Changing a minibinder against a DUF1508 domain-containing protein

The target is a DUF1508 domain-containing protein from Microbacteriaceae.

Target sequence, possibly a single domain: MSHSQHFYLIENGHGRWIIRHQITDVMAGSVLRTAGGFRLKNENARTVGNFPTIEAALEGLYSTV

Starting binder sequence: MITPEEAKRRVREAKERYSSPLAQQVQLLEVLKQIIREYSSEREKRRVLDAFFDAVAEVFGGGSPEQVARQRKRNYKLVEEIEREAA

Predicted starting complex, target first:
Amino acid sequence: MSHSQHFYLIENGHGRWIIRHQITDVMAGSVLRTAGGFRLKNENARTVGNFPTIEAALEGLYSTV
Amino acid sequence: MITPEEAKRRVREAKERYSSPLAQQVQLLEVLKQIIREYSSEREKRRVLDAFFDAVAEVFGGGSPEQVARQRKRNYKLVEEIEREAA
């Protein structure tokens, strides 16, 4: 599954990214770098989880279905 | 074959039929891939893609002309990526 066809990231400060949908440009979530990895929030600003990599975090957006 | 008018209709339907932004994006990516597969003429493909992305900007977007222009550049970079994977 190609995440680059669904999402892109914009750095929004040091260790902070906004995730947007590739086609619609609608907010998909955000990622914050933490001491333990990367914290993912979905489009409703709800924490989905913490992940070891940004790639793993993007996969987490699909699991919130 | 997806026509320019059908492309615009599919964009409006994605917004109307799906409440989830992810579901809308997934549906629109499928339409985009279908356009890329269906057209061998670059001129005809570009015409339909422009109609598709115009509708996307109208239905989902709404920003300054600069934001719309940046989105269009990103849209065509995505097309290139899809075409590269299909090669």
């Amino acid at each position: 599954m190609s995440h680059s066809q669904h999402f892109y990231l914009i750095e929004n400060g040091h260790g902070r990214w906004i995730i947007r949908h590739q086609i619609t440009d609608v907010m998909a979530g955000s990622v914050l770098r933490t001491a333990g990895g990367f914290r993912l929030k979905n489009e409703n600003a709800r924490t989905v989880g913490n992940f070891p990599t940004i790639e793993a975090a993007l996969e987490g957006l699909y699991s919130t279905v | 074959m997806i026509t320019p008018e059908e492309a615009k209709r599919r964009v409006r339907e994605a917004k109307e039929r799906y409440s989830s932004p992810l579901a809308q994006q997934v549906q629109l990516l499928e339409v985009l891939k279908q356009i890329i597969r269906e057209y061998s003429s670059e001129r005809e493909k570009r015409r339909v893609l422009d109609a598709f992305f115009d509708a996307v900007a109208e239905v989902f977007g709404g920003g300054s002309p600069e934001q719309v222009a940046r989105q269009r550049k990103r849209n065509y970079k995505l097309v290139e990526e899809i075409e590269r994977e299909a090669a």

Every structure and every gain, loss or tie in binding described here is computed rather than measured.

1. The starting binder, the current lead, takes isoleucine in place of Val26, which touches target His6, and methionine in place of Leu32, which grazes target Ile23. Claim: variant and lead bind about equally. True or false? Result: True, as predicted, and the lead stands. Ile26 still meets His6, and Met32 rests more fully on Ile23, but the added contact appears to bring little.

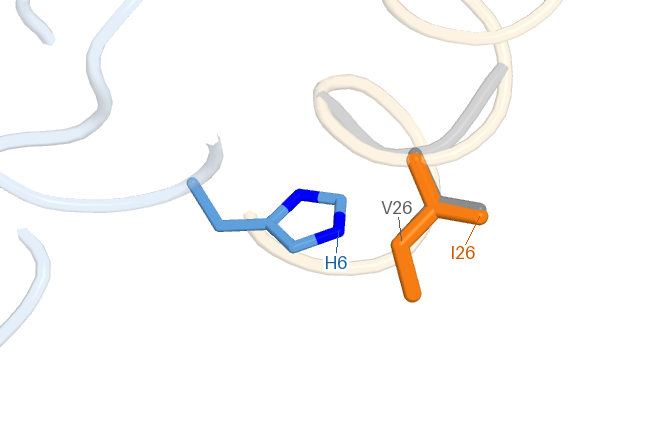
Isoleucine in place of binder Val26 beside target His6, with the old side chain gray, the new one orange and the target blue. Throughout, dashed lines are the polar contacts of just the one model drawn; the description keeps to bonds found in a majority of the models.

2. Is lysine in place of Leu78, with asparagine in place of Glu81, a favourable change to the binder? Leu78 lies against target Gln5 and Ile23, and Glu81 hydrogen-bonds to target Ser4. Result: No, it is predicted to be unfavourable and is dropped. Lys78 bonds to the target's Gln22 backbone and forms a salt bridge with its Asp25, while Asn81 holds no contact. The new polar links may not repay the lost nonpolar contact and Ser4 bond.

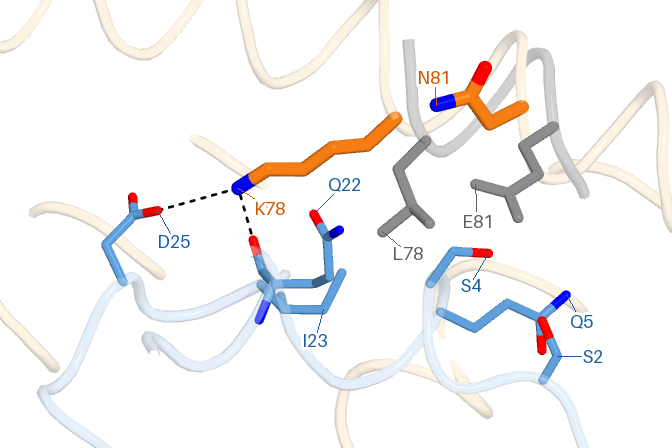
Lysine and asparagine in place of binder Leu78 and Glu81, with target Ser4, Gln5, Gln22, Ile23 and Asp25.

3. Does binding get better or worse with glutamate in place of binder Lys33 and aspartate in place of Glu81? The old residues hydrogen-bond to target Gln5 and Ser4, respectively. Result: Worse, by prediction, so neither is kept. Glu33 only brushes Gln5, Asp81 has no lasting partner, and binder Gln25 loses its bond to the Gln5 backbone. A looser hold on this polar stretch is a plausible cause.

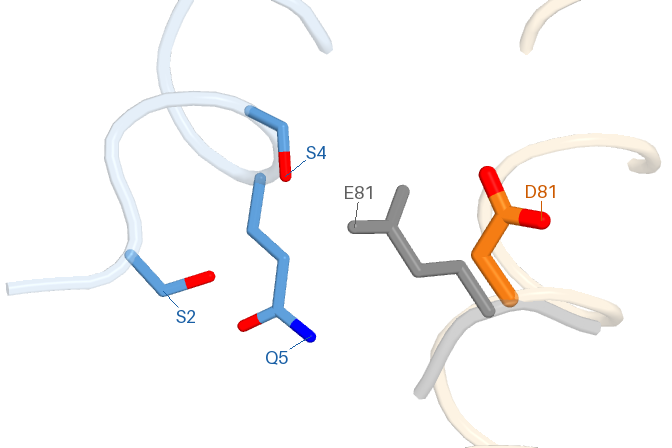
Aspartate in place of binder Glu81, with target Ser2, Ser4 and Gln5.

4. Would methionine in place of Pro21 and leucine in place of Val56 make the binder better? Pro21 touches target Val26, and Val56 touches target Ile23. Result: Probably not; modelled binding is worse, and the lead stands. Both contacts survive, and Met21 also reaches target Glu43, so the contacts do not explain the decline.

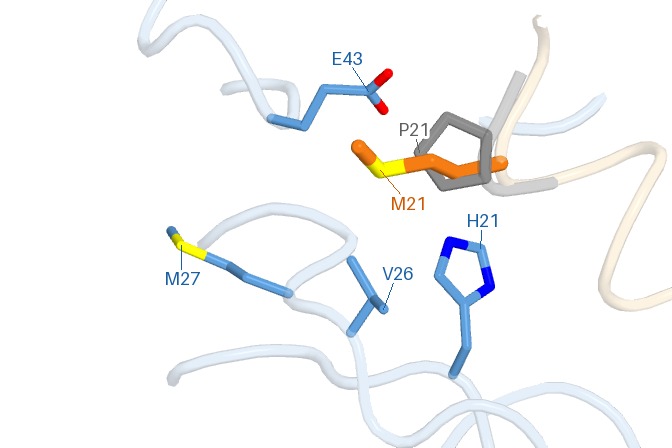
Methionine in place of binder Pro21, with target His21, Val26, Met27 and Glu43.

5. Suppose the binder has lysine in place of both Leu32 and Arg74. Leu32 grazes target Ile23, while Arg74 lies against target Tyr8, hydrogen-bonds to it and forms a salt bridge with target Asp25. What happens to binding? Result: It is predicted to weaken greatly, and both changes are dropped. Lys74 keeps none of these contacts, Lys32 only skims Ile23, and binder Leu78 loses its hold. Lysine may lack the reach and flat bonding group that suit arginine here, and a charge near nonpolar Ile23 may add to the cost.

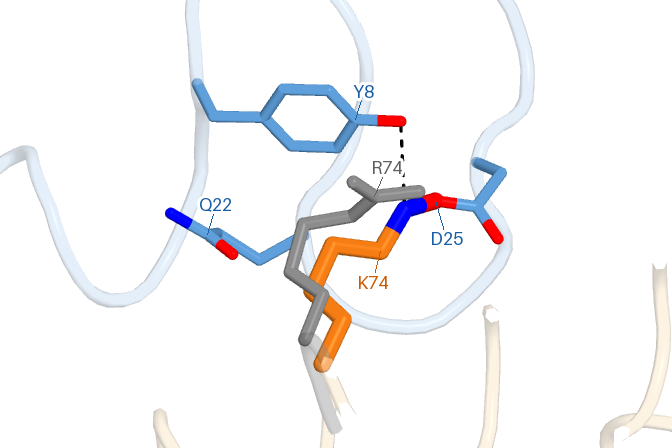
Lysine in place of binder Arg74, with target Tyr8, Gln22 and Asp25.

6. The binder takes isoleucine in place of Val26, which touches target His6, and alanine in place of Leu29, which touches target Gln5, His6 and Ile23. Claim: the variant binds about as well as the current lead. True or false? Result: True in the prediction, and the lead stands. Ile26 keeps the His6 contact, while Ala29 scarcely reaches His6 and Ile23. Leucine's bulk at position 29 therefore seems dispensable.

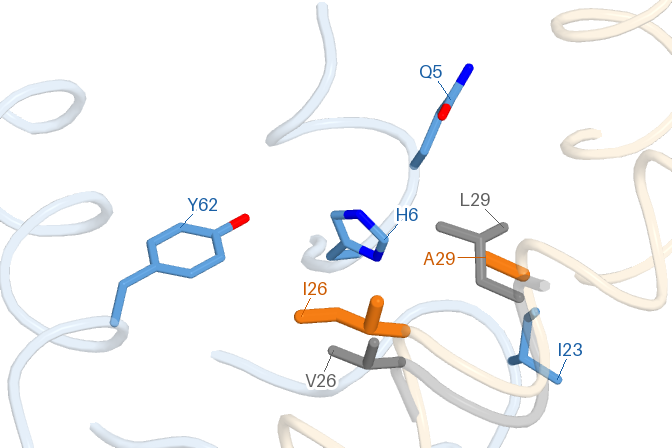
Alanine and isoleucine in place of binder Leu29 and Val26, with target Gln5, His6, Ile23 and Tyr62.

7. Is tyrosine in place of binder Leu28, with alanine in place of Leu78, favourable for binding? Both leucines touch target Ile23, and Leu78 also meets target Gln5. Result: No, the computed effect is unfavourable, and neither is kept. Tyr28 covers target Ile23 and Thr24, but Ala78 hardly reaches Ile23. As in trial 2, losing Leu78 may be costly, though neither trial isolates it.

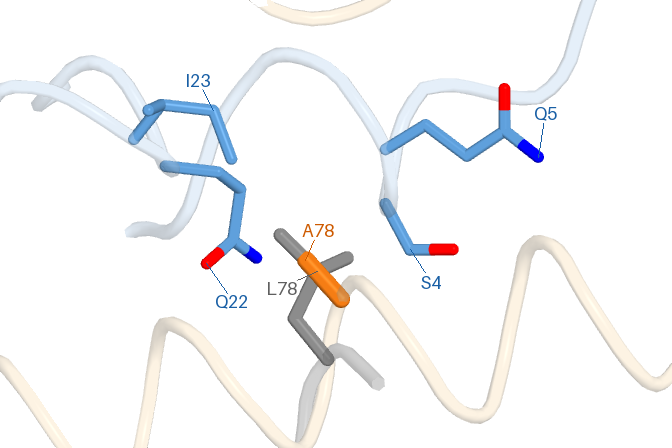
Alanine in place of binder Leu78, with target Ser4, Gln5, Gln22 and Ile23.

8. Does binding get better or worse with aspartate in place of binder Asn75 and lysine in place of Glu81? Asn75 brushes target Gln22 and Ile23, and Glu81 bonds to target Ser4. Result: Most likely neither, by prediction, so the lead stands. Asp75 grazes Gln22, Lys81 leans on Ser4, and binder Ile82 now meets target Gln5. Neither the negative charge nor the hydrogen bond at position 81 appears essential.

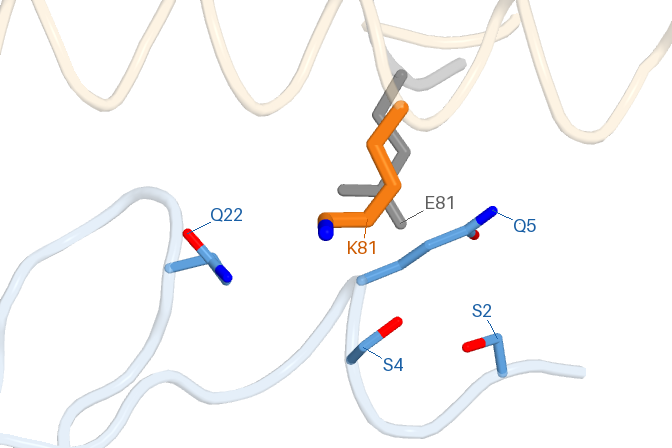
Lysine in place of binder Glu81, with target Ser2, Ser4, Gln5 and Gln22.

9. Would alanine in place of Gln25 and isoleucine in place of Val26 improve the binder? Gln25 bonds to the target backbone at Gln5 and Ile23 and touches target His6, His21 and Ile23; binder Val26 touches His6. Result: Probably not; modelled binding looks unchanged, and neither is kept. Ala25 retains only His21, and Ile26 skims His6. Binder Gln71 gains a hydrogen bond to target Asp25, which may offset the losses.

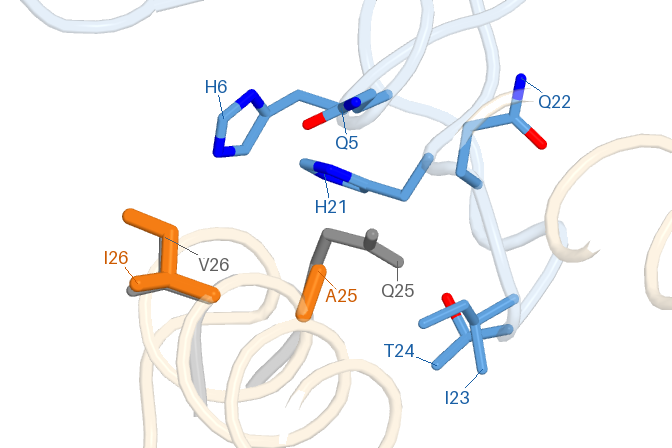
Alanine and isoleucine in place of binder Gln25 and Val26, with target Gln5, His6, His21 and Ile23.

10. Suppose the binder has alanine in place of Leu29, which touches target Gln5, His6 and Ile23, and valine in place of Phe60, which touches target Thr24. What happens to binding? Result: It is expected to weaken, so the lead stands. Ala29 makes only faint contact, and Val60 still meets Thr24. Since Ala29 is tolerated in trial 6, losing the large aromatic ring is the likelier cause.

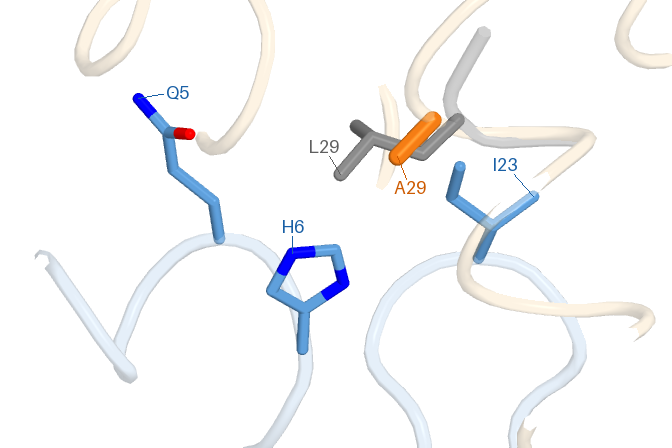
Alanine in place of binder Leu29, with target Gln5, His6 and Ile23.

11. The binder takes isoleucine in place of Leu29, which meets target Gln5, His6 and Ile23, and arginine in place of Phe60, which meets target Thr24. Claim: binding stays about equal. True or false? Result: False; predicted binding is worse, and both are dropped. Ile29 keeps His6 and Ile23, and Arg60 trades Thr24 for a salt bridge with target Asp25. Binder Gln25 also lets go of Ile23. An ion pair may be a poor substitute for the phenylalanine ring.

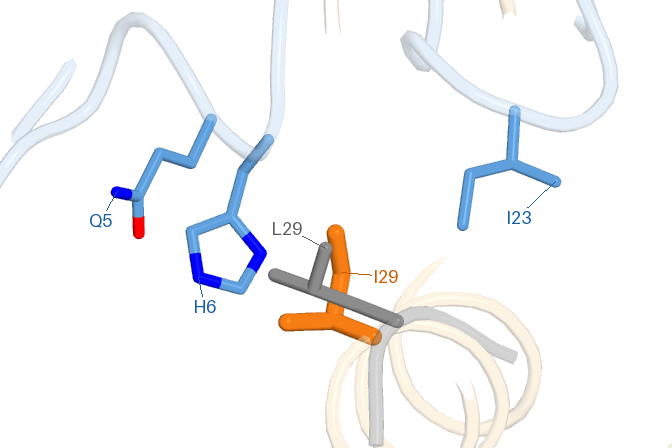
Isoleucine in place of binder Leu29, with target Gln5, His6 and Ile23.

12. Is alanine in place of binder Leu29, with asparagine in place of Gln71, a favourable change? Leu29 touches target Gln5, His6 and Ile23, and Gln71 bonds to the Ile23 backbone. Result: Yes, it is predicted to be favourable, and this variant becomes the current lead. Ala29 makes little contact. Asn71 keeps the backbone bond and touches target Asp25, while binder Asn75 also bonds to the Ile23 backbone. The shorter amide may let this target loop settle closer, perhaps helped by the smaller Ala29.

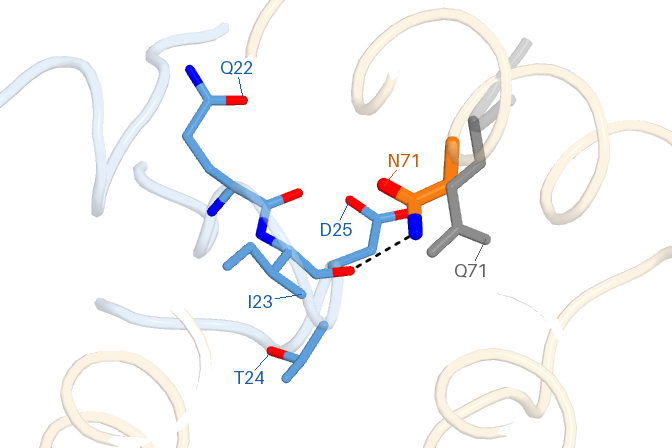
Asparagine in place of binder Gln71, with target Gln22, Ile23, Thr24 and Asp25.

13. Does binding get better or worse with methionine in place of binder Pro21 and threonine in place of Glu81? Pro21 touches target Val26, and Glu81 now only grazes target Ser4. Result: Worse, as modelled, so neither is kept. Met21 touches target Val26 and Glu43, and Thr81 has no lasting contact. Taken with trial 4, this suggests that proline's rigidity early in the second helix matters more than added reach.

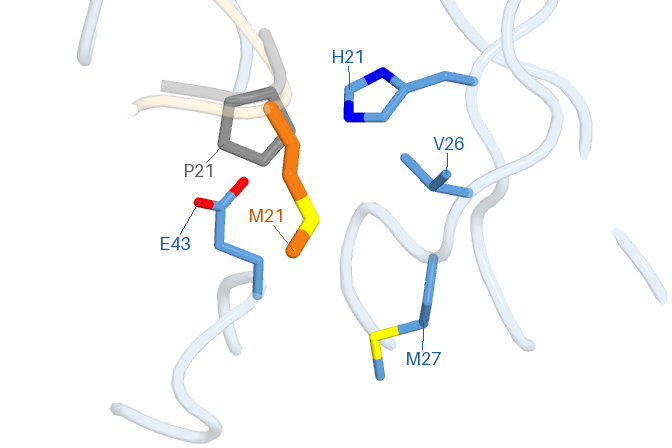
Methionine in place of binder Pro21, with target His21, Val26, Met27 and Glu43.

14. Would glutamate in place of Ala23 and isoleucine in place of Val26 make the binder better? Ala23 has no regular target partner, and binder Val26 touches target His6. Result: Probably, yes; predicted binding improves, and both changes join the current lead. Glu23 reaches target Val65, and Ile26 stays on His6. Since the earlier Ile26 variants are neutral, glutamate's longer reach is the likelier source of the gain, though it is not tested alone.

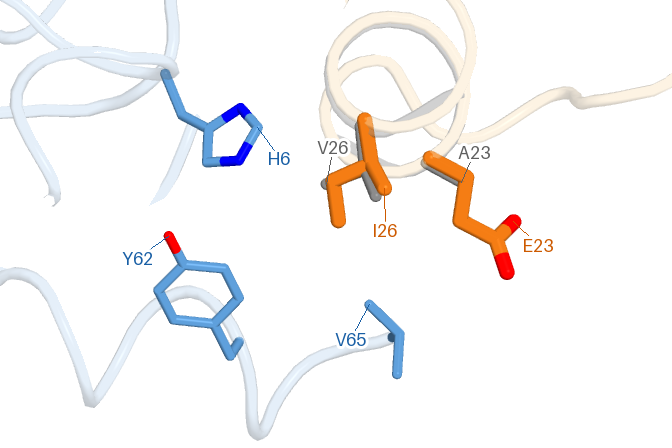
Isoleucine and glutamate in place of binder Val26 and Ala23, with target His6, Tyr62 and Val65.

15. Suppose the binder has methionine in place of both Leu22 and Arg74. Leu22 touches target Phe7, His21, Tyr62 and Val65, and Arg74 holds target Tyr8 and Asp25. What happens to binding? Result: It is predicted to weaken, and the lead stands. Met22 keeps leucine's partners and adds target His6. Met74 rests on Tyr8 without the hydrogen bond or the Asp25 salt bridge, which again suggests that arginine's polar end matters.

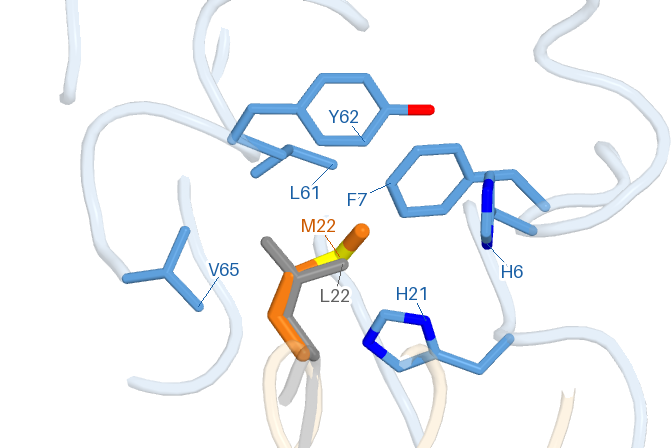
Methionine in place of binder Leu22, with target His6, Phe7, His21, Tyr62 and Val65.

16. The binder takes aspartate in place of Leu22, which meets target Phe7, His21, Tyr62 and Val65, and phenylalanine in place of Leu28, which meets target Ile23. Claim: variant and current lead bind about equally. True or false? Result: True, as computed, and neither is kept. Asp22 hydrogen-bonds to target His6 and His21 and retains Val65, while Phe28 spans target Ile23 and Thr24. These gains may balance the lost contact with Phe7 and Tyr62.

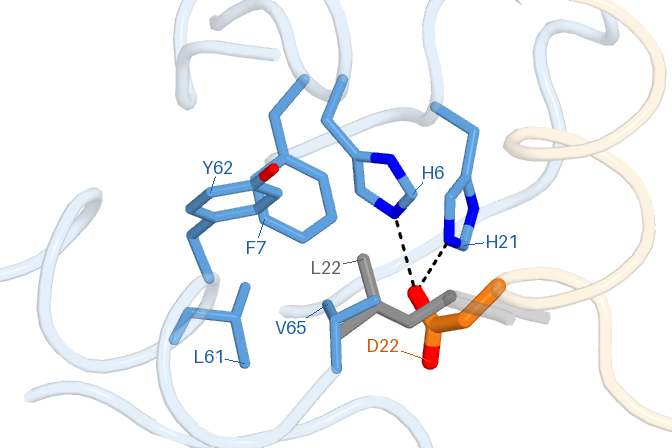
Aspartate in place of binder Leu22, with target His6, Phe7, His21, Tyr62 and Val65.

17. Is valine in place of binder Glu23, with glutamine in place of Ala29, favourable? Glu23 touches target Val65, and Ala29 skims target His6 and Ile23. Result: No, the prediction is unfavourable, and the lead stands. Val23 loses Val65. Gln29 bonds to target Gln5 and touches Ile23, but binder Gln25 and Leu32 lose Ile23. Shorter reach at position 23, crowding at position 29, or both may be responsible.

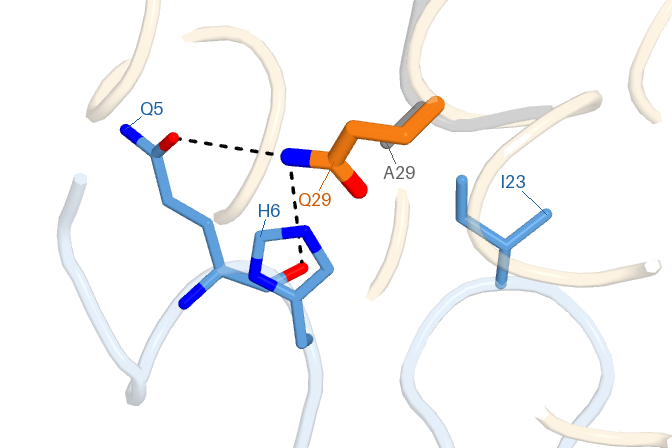
Glutamine in place of binder Ala29, with target Gln5, His6 and Ile23.

18. Does binding get better or worse with isoleucine in place of binder Pro4 and valine in place of Leu28? Pro4, in the first helix, has no lasting target contact, and Leu28 touches target Ile23. Result: Better, by prediction, and both join the current lead. Ile4 also lacks a partner, while Val28 meets target Ile23 and Thr24. Binder Ala29 and Lys33 gain target Met1, and binder Phe60 gains target Val26. The smaller valine may allow a closer fit, though an indirect effect of Ile4 is possible.

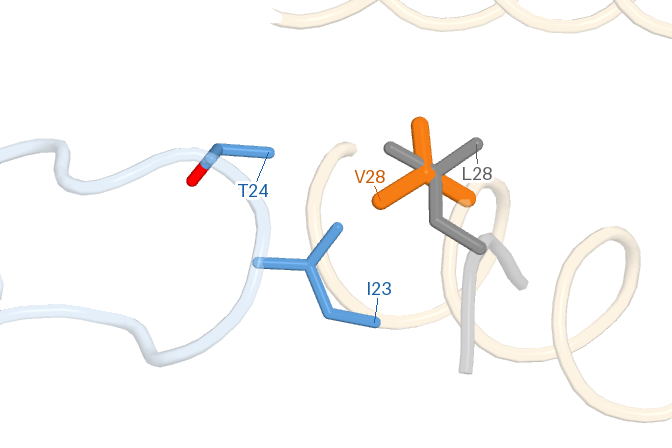
Valine in place of binder Leu28, with target Ile23 and Thr24.

The best design is the lead from trial 18, predicted to bind far better than the start, with a confidently modelled interface. It carries Ile4, Glu23, Ile26, Val28, Ala29 and Asn71.

Final binder sequence: MITIEEAKRRVREAKERYSSPLEQQIQVAEVLKQIIREYSSEREKRRVLDAFFDAVAEVFGGGSPEQVARNRKRNYKLVEEIEREAA

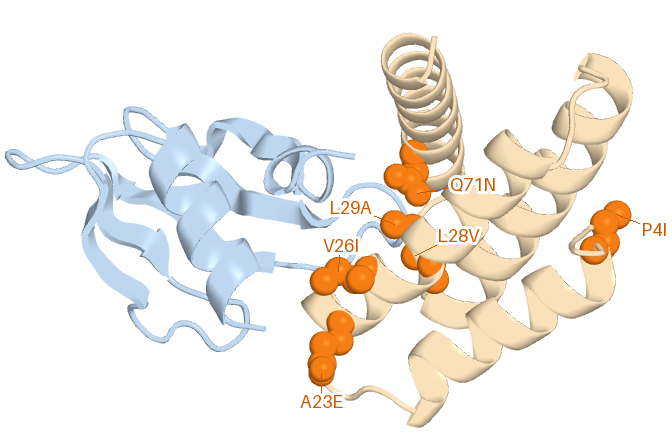
The final complex, with the target pale blue, the binder pale orange and the side chains that differ from the start as orange spheres.

The predictions favour a binder that surrounds target Ile23 with nonpolar side chains, here Val28, Leu32, Phe52, Val56 and Leu78, while the amides of binder Gln25 and Asn71 bond to that loop's backbone. They also favour arginine at binder position 74 against target Tyr8, phenylalanine at 60 against target Thr24, proline at 21, a small residue at 29, and glutamate at 23 reaching target Val65. Binder positions 22, 25 and 81 tolerate some very different side chains. Because the changes come in pairs, each preference is an inference. On that basis, the predictions argue against replacing binder Arg74, Leu78 or Phe60, against methionine at 21, and against trading nonpolar contact for a new salt bridge to target Asp25.